Nanobody recognition of a DUF4177 protein

The target is a DUF4177 domain-containing protein from Sphingomonadales: MSAGKEFLAWDYHFASEGHSVPSPEFLRTKLTEFYEQGWSLVSAVPYTERGQEGFTTGIMHYLDRVIRP

The starting binder is a nanobody: QVQLVESGGGLVQAGGSLRLSCVVSGSDFSKYDYGWYRQAPGKQRELVAAILTTGTTYYVDSVKGRFTISKDNAKKTVYLQMNSLKPEDTADYFCNLQDPYSTRYQVWGQGTQVTVSS

Folding the sequences together gives this model.
């Protein structure tokens, strides 16, 4: 029996005008919690929103986890 | 509709204590991360404390050992116990709800003022 995988995208938008963006320690805490729930980081992809060309405005985190029967 | 209503702010002398409450309605309370932010005049809003869906907590360094965030799922309420208050803790305090998978989905309360006199 082959194990399946499930996928999660976590959208960390940090380029709001700075007023509600979590601290680096909070970001580390979030990633650690995903890891403890069985998630592994597959890729982190910076992105730019329309109207903010020239700036990275967030990082999309792609994670996977083995589905257990 | 999701709504957050803060209460418990007020005027207190330095060294005193306050407990803030944030009652959440219109949502599946257990599915979100919750946070307390504060904003002093002329300053950017900053995250003070957070409690994740798993119960894990975060605190900014300036409040560690003095503030405690907690939640009560049955009452759909998030708390911030603030002890050993200092004048620099003076700010508007806002309760915040975030989708644990996207910081773009947030709901804010209207805030409660905390003033700490020396």
């Amino acid at each position: 029996m082959s194990a399946g995988k499930e996928f999660l995208a976590w959208d960390y938008h940090f380029a709001s005008e700075g007023h509600s963006v979590p601290s680096p320690e909070f970001l580390r805490t979030k990633l650690t919690e995903f890891y403890e729930q069985g998630w592994s980081l597959v890729s982190a992809v910076p992105y730019t929103e329309r109207g903010q060309e020239g700036f990275t405005t967030g990082i999309m985190h792609y994670l996977d986890r083995v589905i257990r029967p | 509709q999701v709504q957050l209503v803060e209460s418990g702010g007020g005027l207190v002398q330095a060294g005193g204590s306050l407990r803030l409450s944030c009652v959440v309605s219109g949502s599946d309370f257990s599915k979100y991360d919750y946070g307390w932010y504060r904003q002093a005049p002329g300053k950017q809003r900053e995250l003070v404390a957070a409690i994740l869906t798993t119960g894990t907590t975060y605190y900014v360094d300036s409040v560690k050992g003095r503030f405690t965030i907690s939640k009560d799922n049955a009452k759909k309420t998030v708390y911030l116990q603030m002890n050993s208050l200092k004048p620099e803790d003076t700010a508007d305090y806002f309760c915040n709800l975030q989708d644990p998978y996207s910081t773009r989905y947030q709901v804010w309360g209207q805030g409660t003022q905390v003033t700490v006199s020396s």

The site spans a target helix bearing Phe26, Thr29, Lys30 and Glu33, a strand running from Leu8 to His13, and nearby Tyr47 and Glu49. The binder's CDR1 and CDR2 face the helix, while CDR3 follows the strand. Both chains are numbered sequentially, without an antibody numbering scheme. All structures and outcomes here are computed, and none has been confirmed by experiment. Each design modifies the current lead, initially the starting nanobody, and is compared with it.

The first design combines D33Y, T54N and Y101R. Binder Asp33 forms a salt bridge with target Lys30, binder Thr54 hydrogen-bonds to target Glu33, and binder Tyr101 rests against target Leu8 and Phe34. Computed binding goes down sharply, and no reliable pose emerges. Losing the ion pair or bringing charge to a hydrophobic patch could each be responsible.

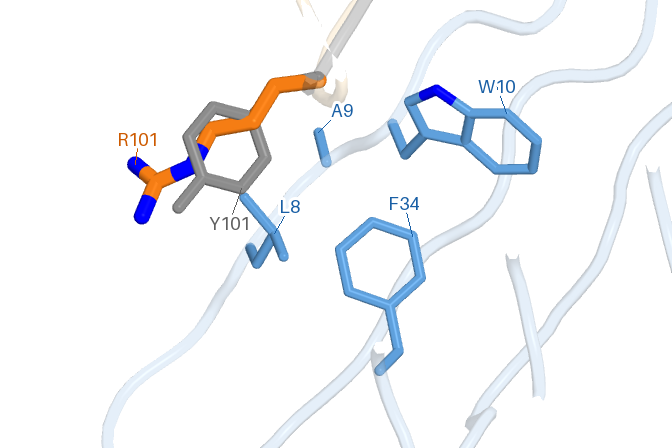
Y101R near target Leu8, Trp10 and Phe34, with the old side chain gray, the new one orange and the target blue. Only one of the repeated predictions is pictured each time, with dashes for its possible hydrogen bonds; some don't hold up in repeat predictions, and the text doesn't count them.

The next replacements are T54A, S102R and Q106G. Binder Thr54 offers its hydroxyl to target Glu33, while in CDR3, Ser102 grazes target Trp10 and Asp11 and Gln106 has no lasting contact. The design is inferior by the score, and its placement is uncertain. The missing hydroxyl is one possible cause.

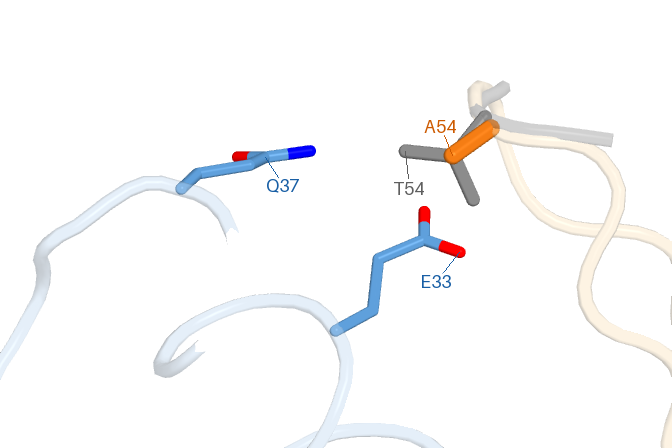
T54A beside target Glu33 and Gln37.

D33V, T56K and R104V alter the binder's partner for target Lys30, a threonine hydrogen-bonded to target Glu33, and an arginine that forms salt bridges with target Asp11 and Glu49. The modelled interaction gets much weaker. No pose is dependable, plausibly because valines can sustain none of those salt bridges.

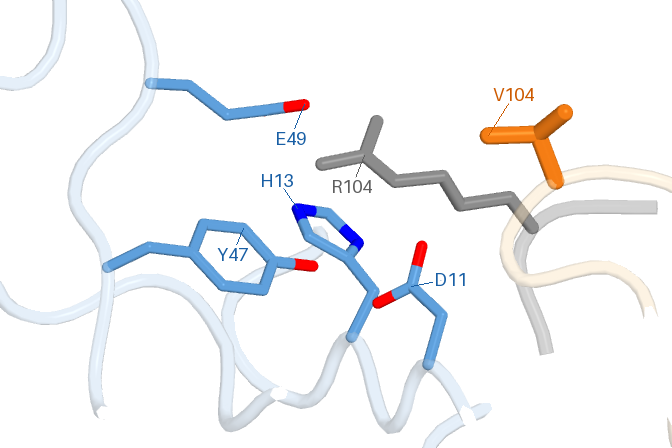
R104V, overlaid on the earlier pose, with target Asp11, His13, Tyr47 and Glu49.

Another design carries K31S, L52V and Y58A. Binder Lys31 makes no steady contact, Leu52 lies against target Lys30 and Glu33, and Tyr58 against target Glu25 and Phe26. Computed binding goes up, and this becomes the current lead. Binder Val52 now meets target Thr29 and Glu33, Ala58 meets target Glu25 and Thr29, and Ser31 stays free. Smaller side chains may let CDR2 settle better on the helix, even though binder Lys64 approaches the like-charged target Arg28. No single replacement can be credited.

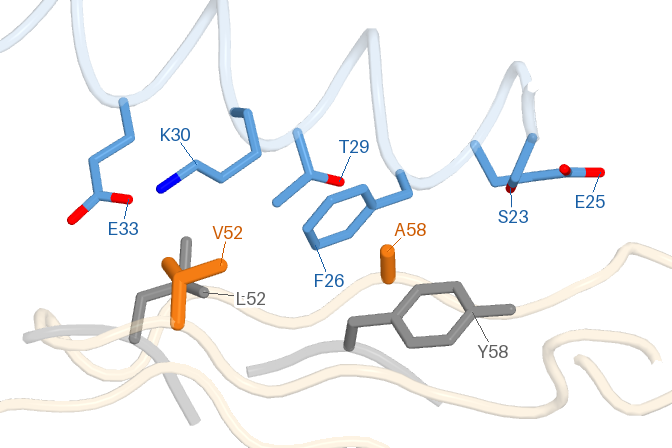
L52V and Y58A against target Glu25, Phe26, Thr29, Lys30 and Glu33.

T54S alone removes a methyl group from the binder threonine that touches and hydrogen-bonds to target Glu33. The score is essentially unchanged, so the current lead stays. Serine keeps these contacts and adds a backbone hydrogen bond to that glutamate, while binder Ala58 loses target Thr29. The methyl appears dispensable.

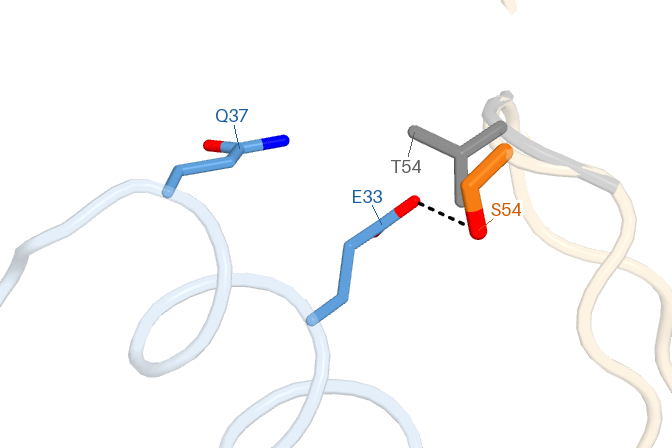
T54S next to target Glu33 and Gln37.

A58N, P100M and S102I follow. Binder Ala58 touches target Glu25 and Thr29, Pro100 makes a backbone hydrogen bond with target Lys30, and Ser102 brushes the target strand. This design is far inferior by the score and cannot be placed reliably. Proline's ring may be needed to shape CDR3, though the other changes confound that reading.

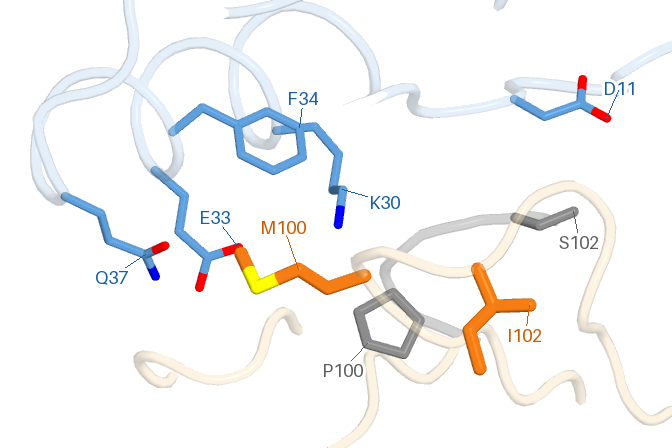
P100M and S102I near target Asp11, Lys30, Glu33 and Phe34.

With T54R, Q98F and R104T, the binder exchanges a hydroxyl at target Glu33, a glutamine skimming target Phe26, and the arginine paired with target Asp11 and Glu49. A large drop in computed binding follows, with no trustworthy pose. Threonine is probably too short, and lacks the charge, to stand in for the arginine.

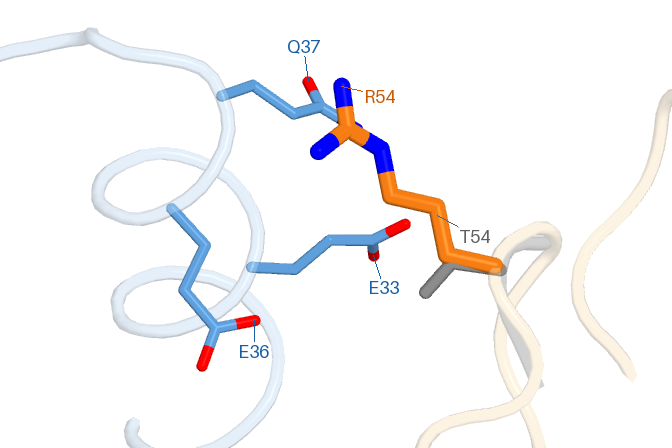
T54R, superposed on the earlier pose, near target Glu33, Glu36 and Gln37.

The combination V52Y, A58S and T103D changes two small binder residues touching target Thr29, along with Thr103, which pairs backbones with target Asp11, contacts Tyr12 and hydrogen-bonds to the His13 backbone. The modelled interaction gets far weaker and its geometry is unresolved. Tyrosine may crowd the helix, and the new aspartate may repel target Asp11.

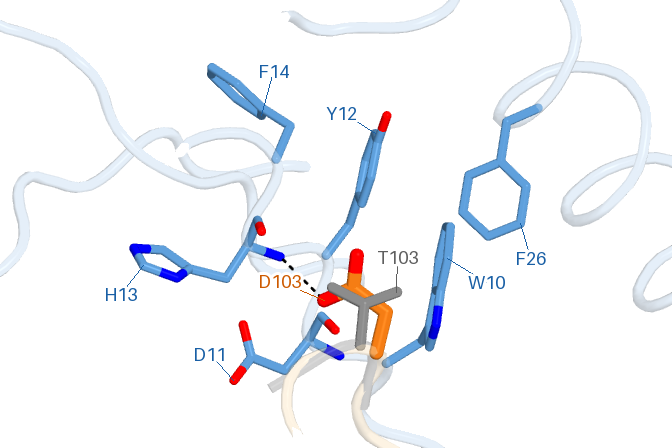
T103D beside target Trp10, Asp11, Tyr12 and His13.

D33W changes only the binder aspartate paired with target Lys30. Computed binding goes down steeply, and no convincing pose remains. This isolates the position as sensitive, probably through loss of the charge, added bulk, or both.

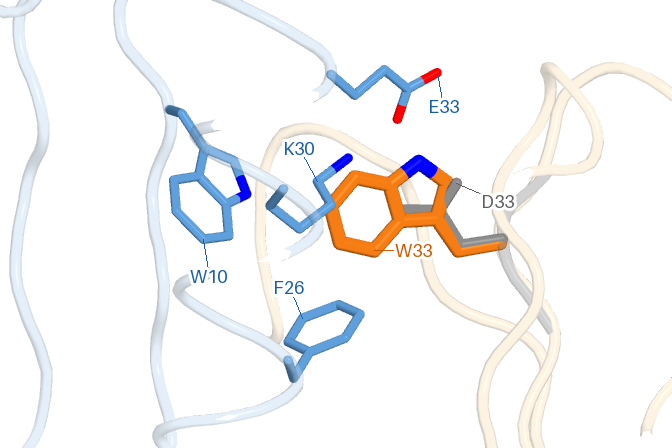
D33W, set on the earlier pose, among target Trp10, Phe26, Lys30 and Glu33.

Within CDR3, P100F, Y101F and R104D replace the proline at target Lys30, the tyrosine at target Leu8 and Phe34, and the arginine between target Asp11 and Glu49. By the score the design is greatly inferior, and its pose is indeterminate. Putting a negative charge between two carboxylates is a likely cause, so little can be concluded about the conservative Y101F.

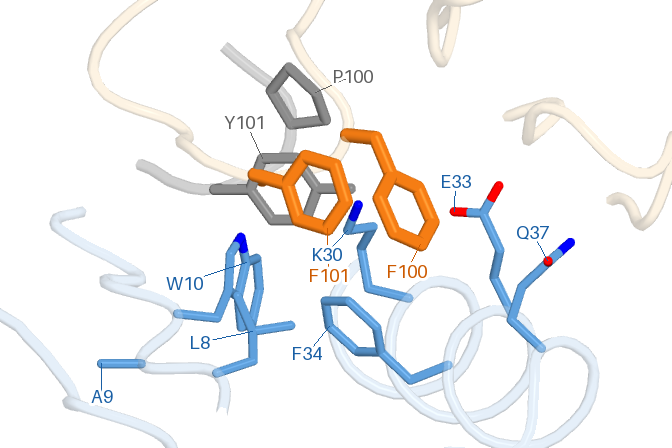
Y101F and P100F near target Leu8, Lys30, Glu33 and Phe34.

V52L, A58F and T103S enlarge the two binder residues at target Thr29 and trim the threonine touching target Tyr12. The modelled interaction gets weaker. Binder Leu52 and Phe58 recover the starting contacts with target Lys30 and Phe26 but give up Thr29, and binder Ala50 loses target Phe26. Binder Ser103 keeps its hydrogen bonds but misses target Tyr12. This fits a preference for small side chains at 52 and 58, although the lost methyl at 103 may also matter.

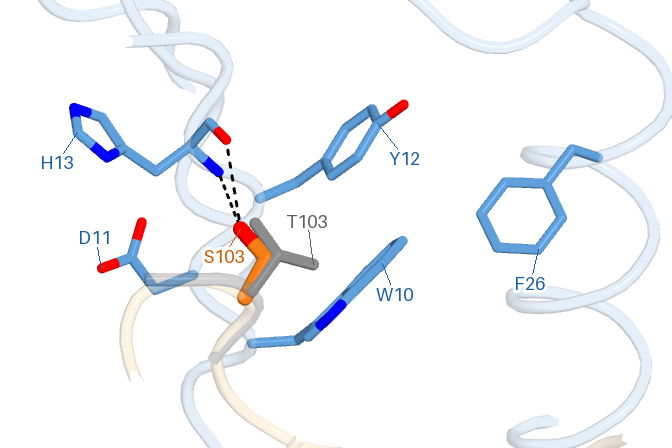
T103S with target Asp11, Tyr12 and His13.

Next come T57N, P100M and T103K. Binder Thr57 scarcely reaches target Thr29, Pro100 bonds through the backbone to target Lys30, and Thr103 lies along the target strand. Computed binding goes down markedly, leaving no credible pose. A more flexible loop or a long lysine might disturb the strand pairing.

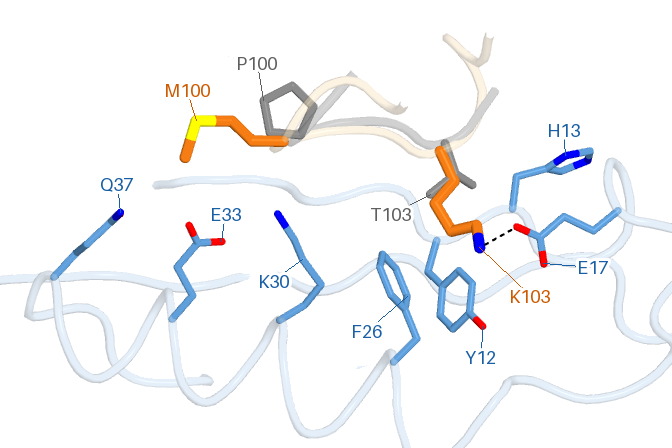
T103K and P100M near target Tyr12, His13, Lys30 and Glu33.

D33N, T103S and R104H alter the binder's salt bridges to target Lys30, Asp11 and Glu49 and its contact with target Tyr12. The result is much inferior by the score, without a settled pose. Asparagine is neutral and histidine mostly so, which suggests that polarity alone does not substitute for charge.

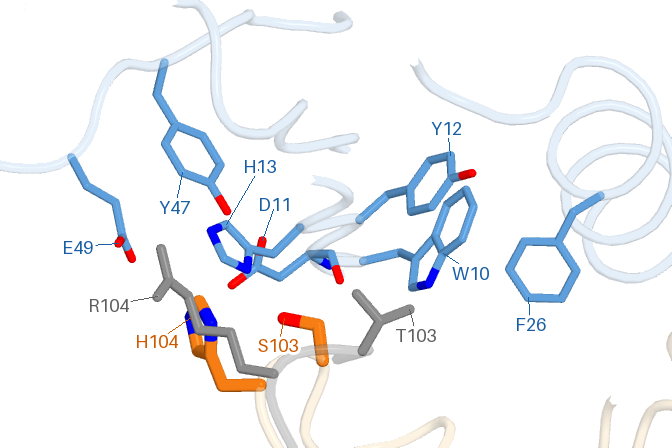
T103S and R104H, overlaid on the earlier pose, near target Asp11, Tyr12, His13 and Glu49.

R104Y by itself replaces the binder arginine that pairs with target Asp11 and Glu49, lies against His13 and hydrogen-bonds to Tyr47. Computed binding goes down. Tyrosine still touches target His13 and hydrogen-bonds to Glu49, but both salt bridges and the Tyr47 bond vanish, and binder Val52 loses target Glu33. The acidic patch apparently prefers a long, positive side chain.

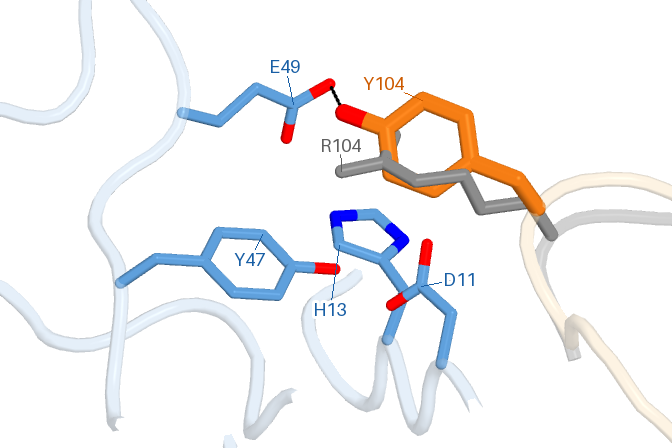
R104Y among target Asp11, His13, Tyr47 and Glu49.

T54S returns together with T57P and Y59F. Binder Thr54 bonds to target Glu33, while Thr57 and Tyr59 only skim target Thr29 and Glu25, respectively. The design is superior by the score and becomes the current lead. Serine again adds a backbone hydrogen bond to target Glu33, and the other two remain marginal contacts. Since T54S alone makes no difference, the contacts do not explain the gain; proline may stiffen CDR2.

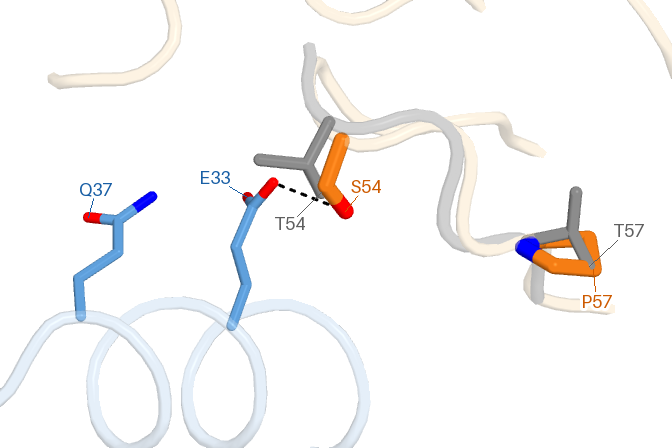
T54S and T57P, with target Glu33 and Gln37.

T56L replaces a binder threonine that, in the current lead, rests against target Thr29. The modelled interaction gets stronger, and the replacement is kept. Leucine lies against target Thr32 and Glu33, and new backbone hydrogen bonds join binder Thr53 to target Glu33 and binder Pro57 to target Thr29. A bond from binder Gln106 to target Ser16 is lost. The longer nonpolar side chain probably covers the helix better and helps seat the loop.

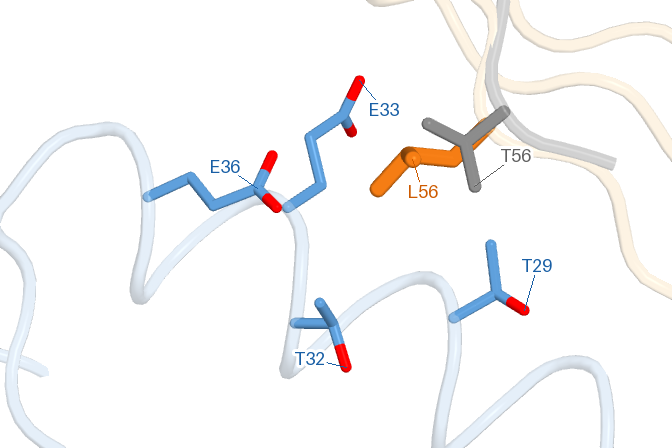
T56L against target Thr29, Thr32, Glu33 and Glu36.

This is the best design overall, carrying K31S, L52V, T54S, T56L, T57P, Y58A and Y59F. It is far superior to the start by the score, although its predicted interface is only moderately confident.

Its sequence is: QVQLVESGGGLVQAGGSLRLSCVVSGSDFSSYDYGWYRQAPGKQRELVAAIVTSGLPAFVDSVKGRFTISKDNAKKTVYLQMNSLKPEDTADYFCNLQDPYSTRYQVWGQGTQVTVSS

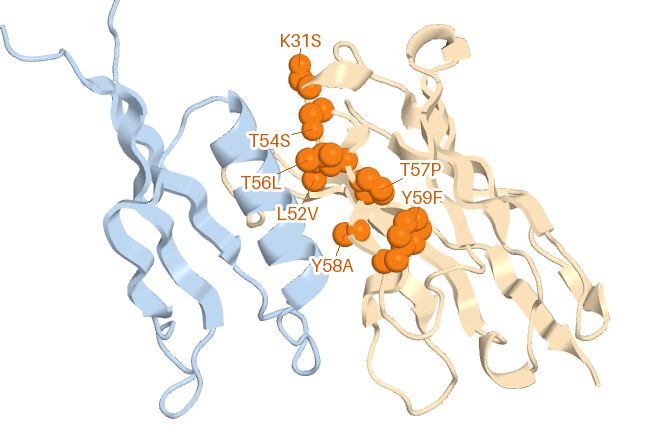
The final complex, with the target pale blue, the binder pale orange and side chains differing from the start as orange spheres.

The predictions favor a binder with two charged anchors, Asp33 facing target Lys30 and Arg104 facing target Asp11 and Glu49, each supported by a single replacement. They also favor keeping the binder's Pro100, Tyr101 and Thr103, which supply backbone hydrogen bonds and packing on target Leu8, Phe34 and Tyr12, though these are only changed in combination. Along the target helix, the preferred CDR2 has compact Val52 and Ala58, a small hydroxyl side chain at 54 for target Glu33, and leucine at 56, with Pro57 and Phe59 as possible helpers. The changes to avoid, by these predictions, are neutralizing or reversing either anchor, adding bulk at 52 and 58, and placing charge at 101 or 103.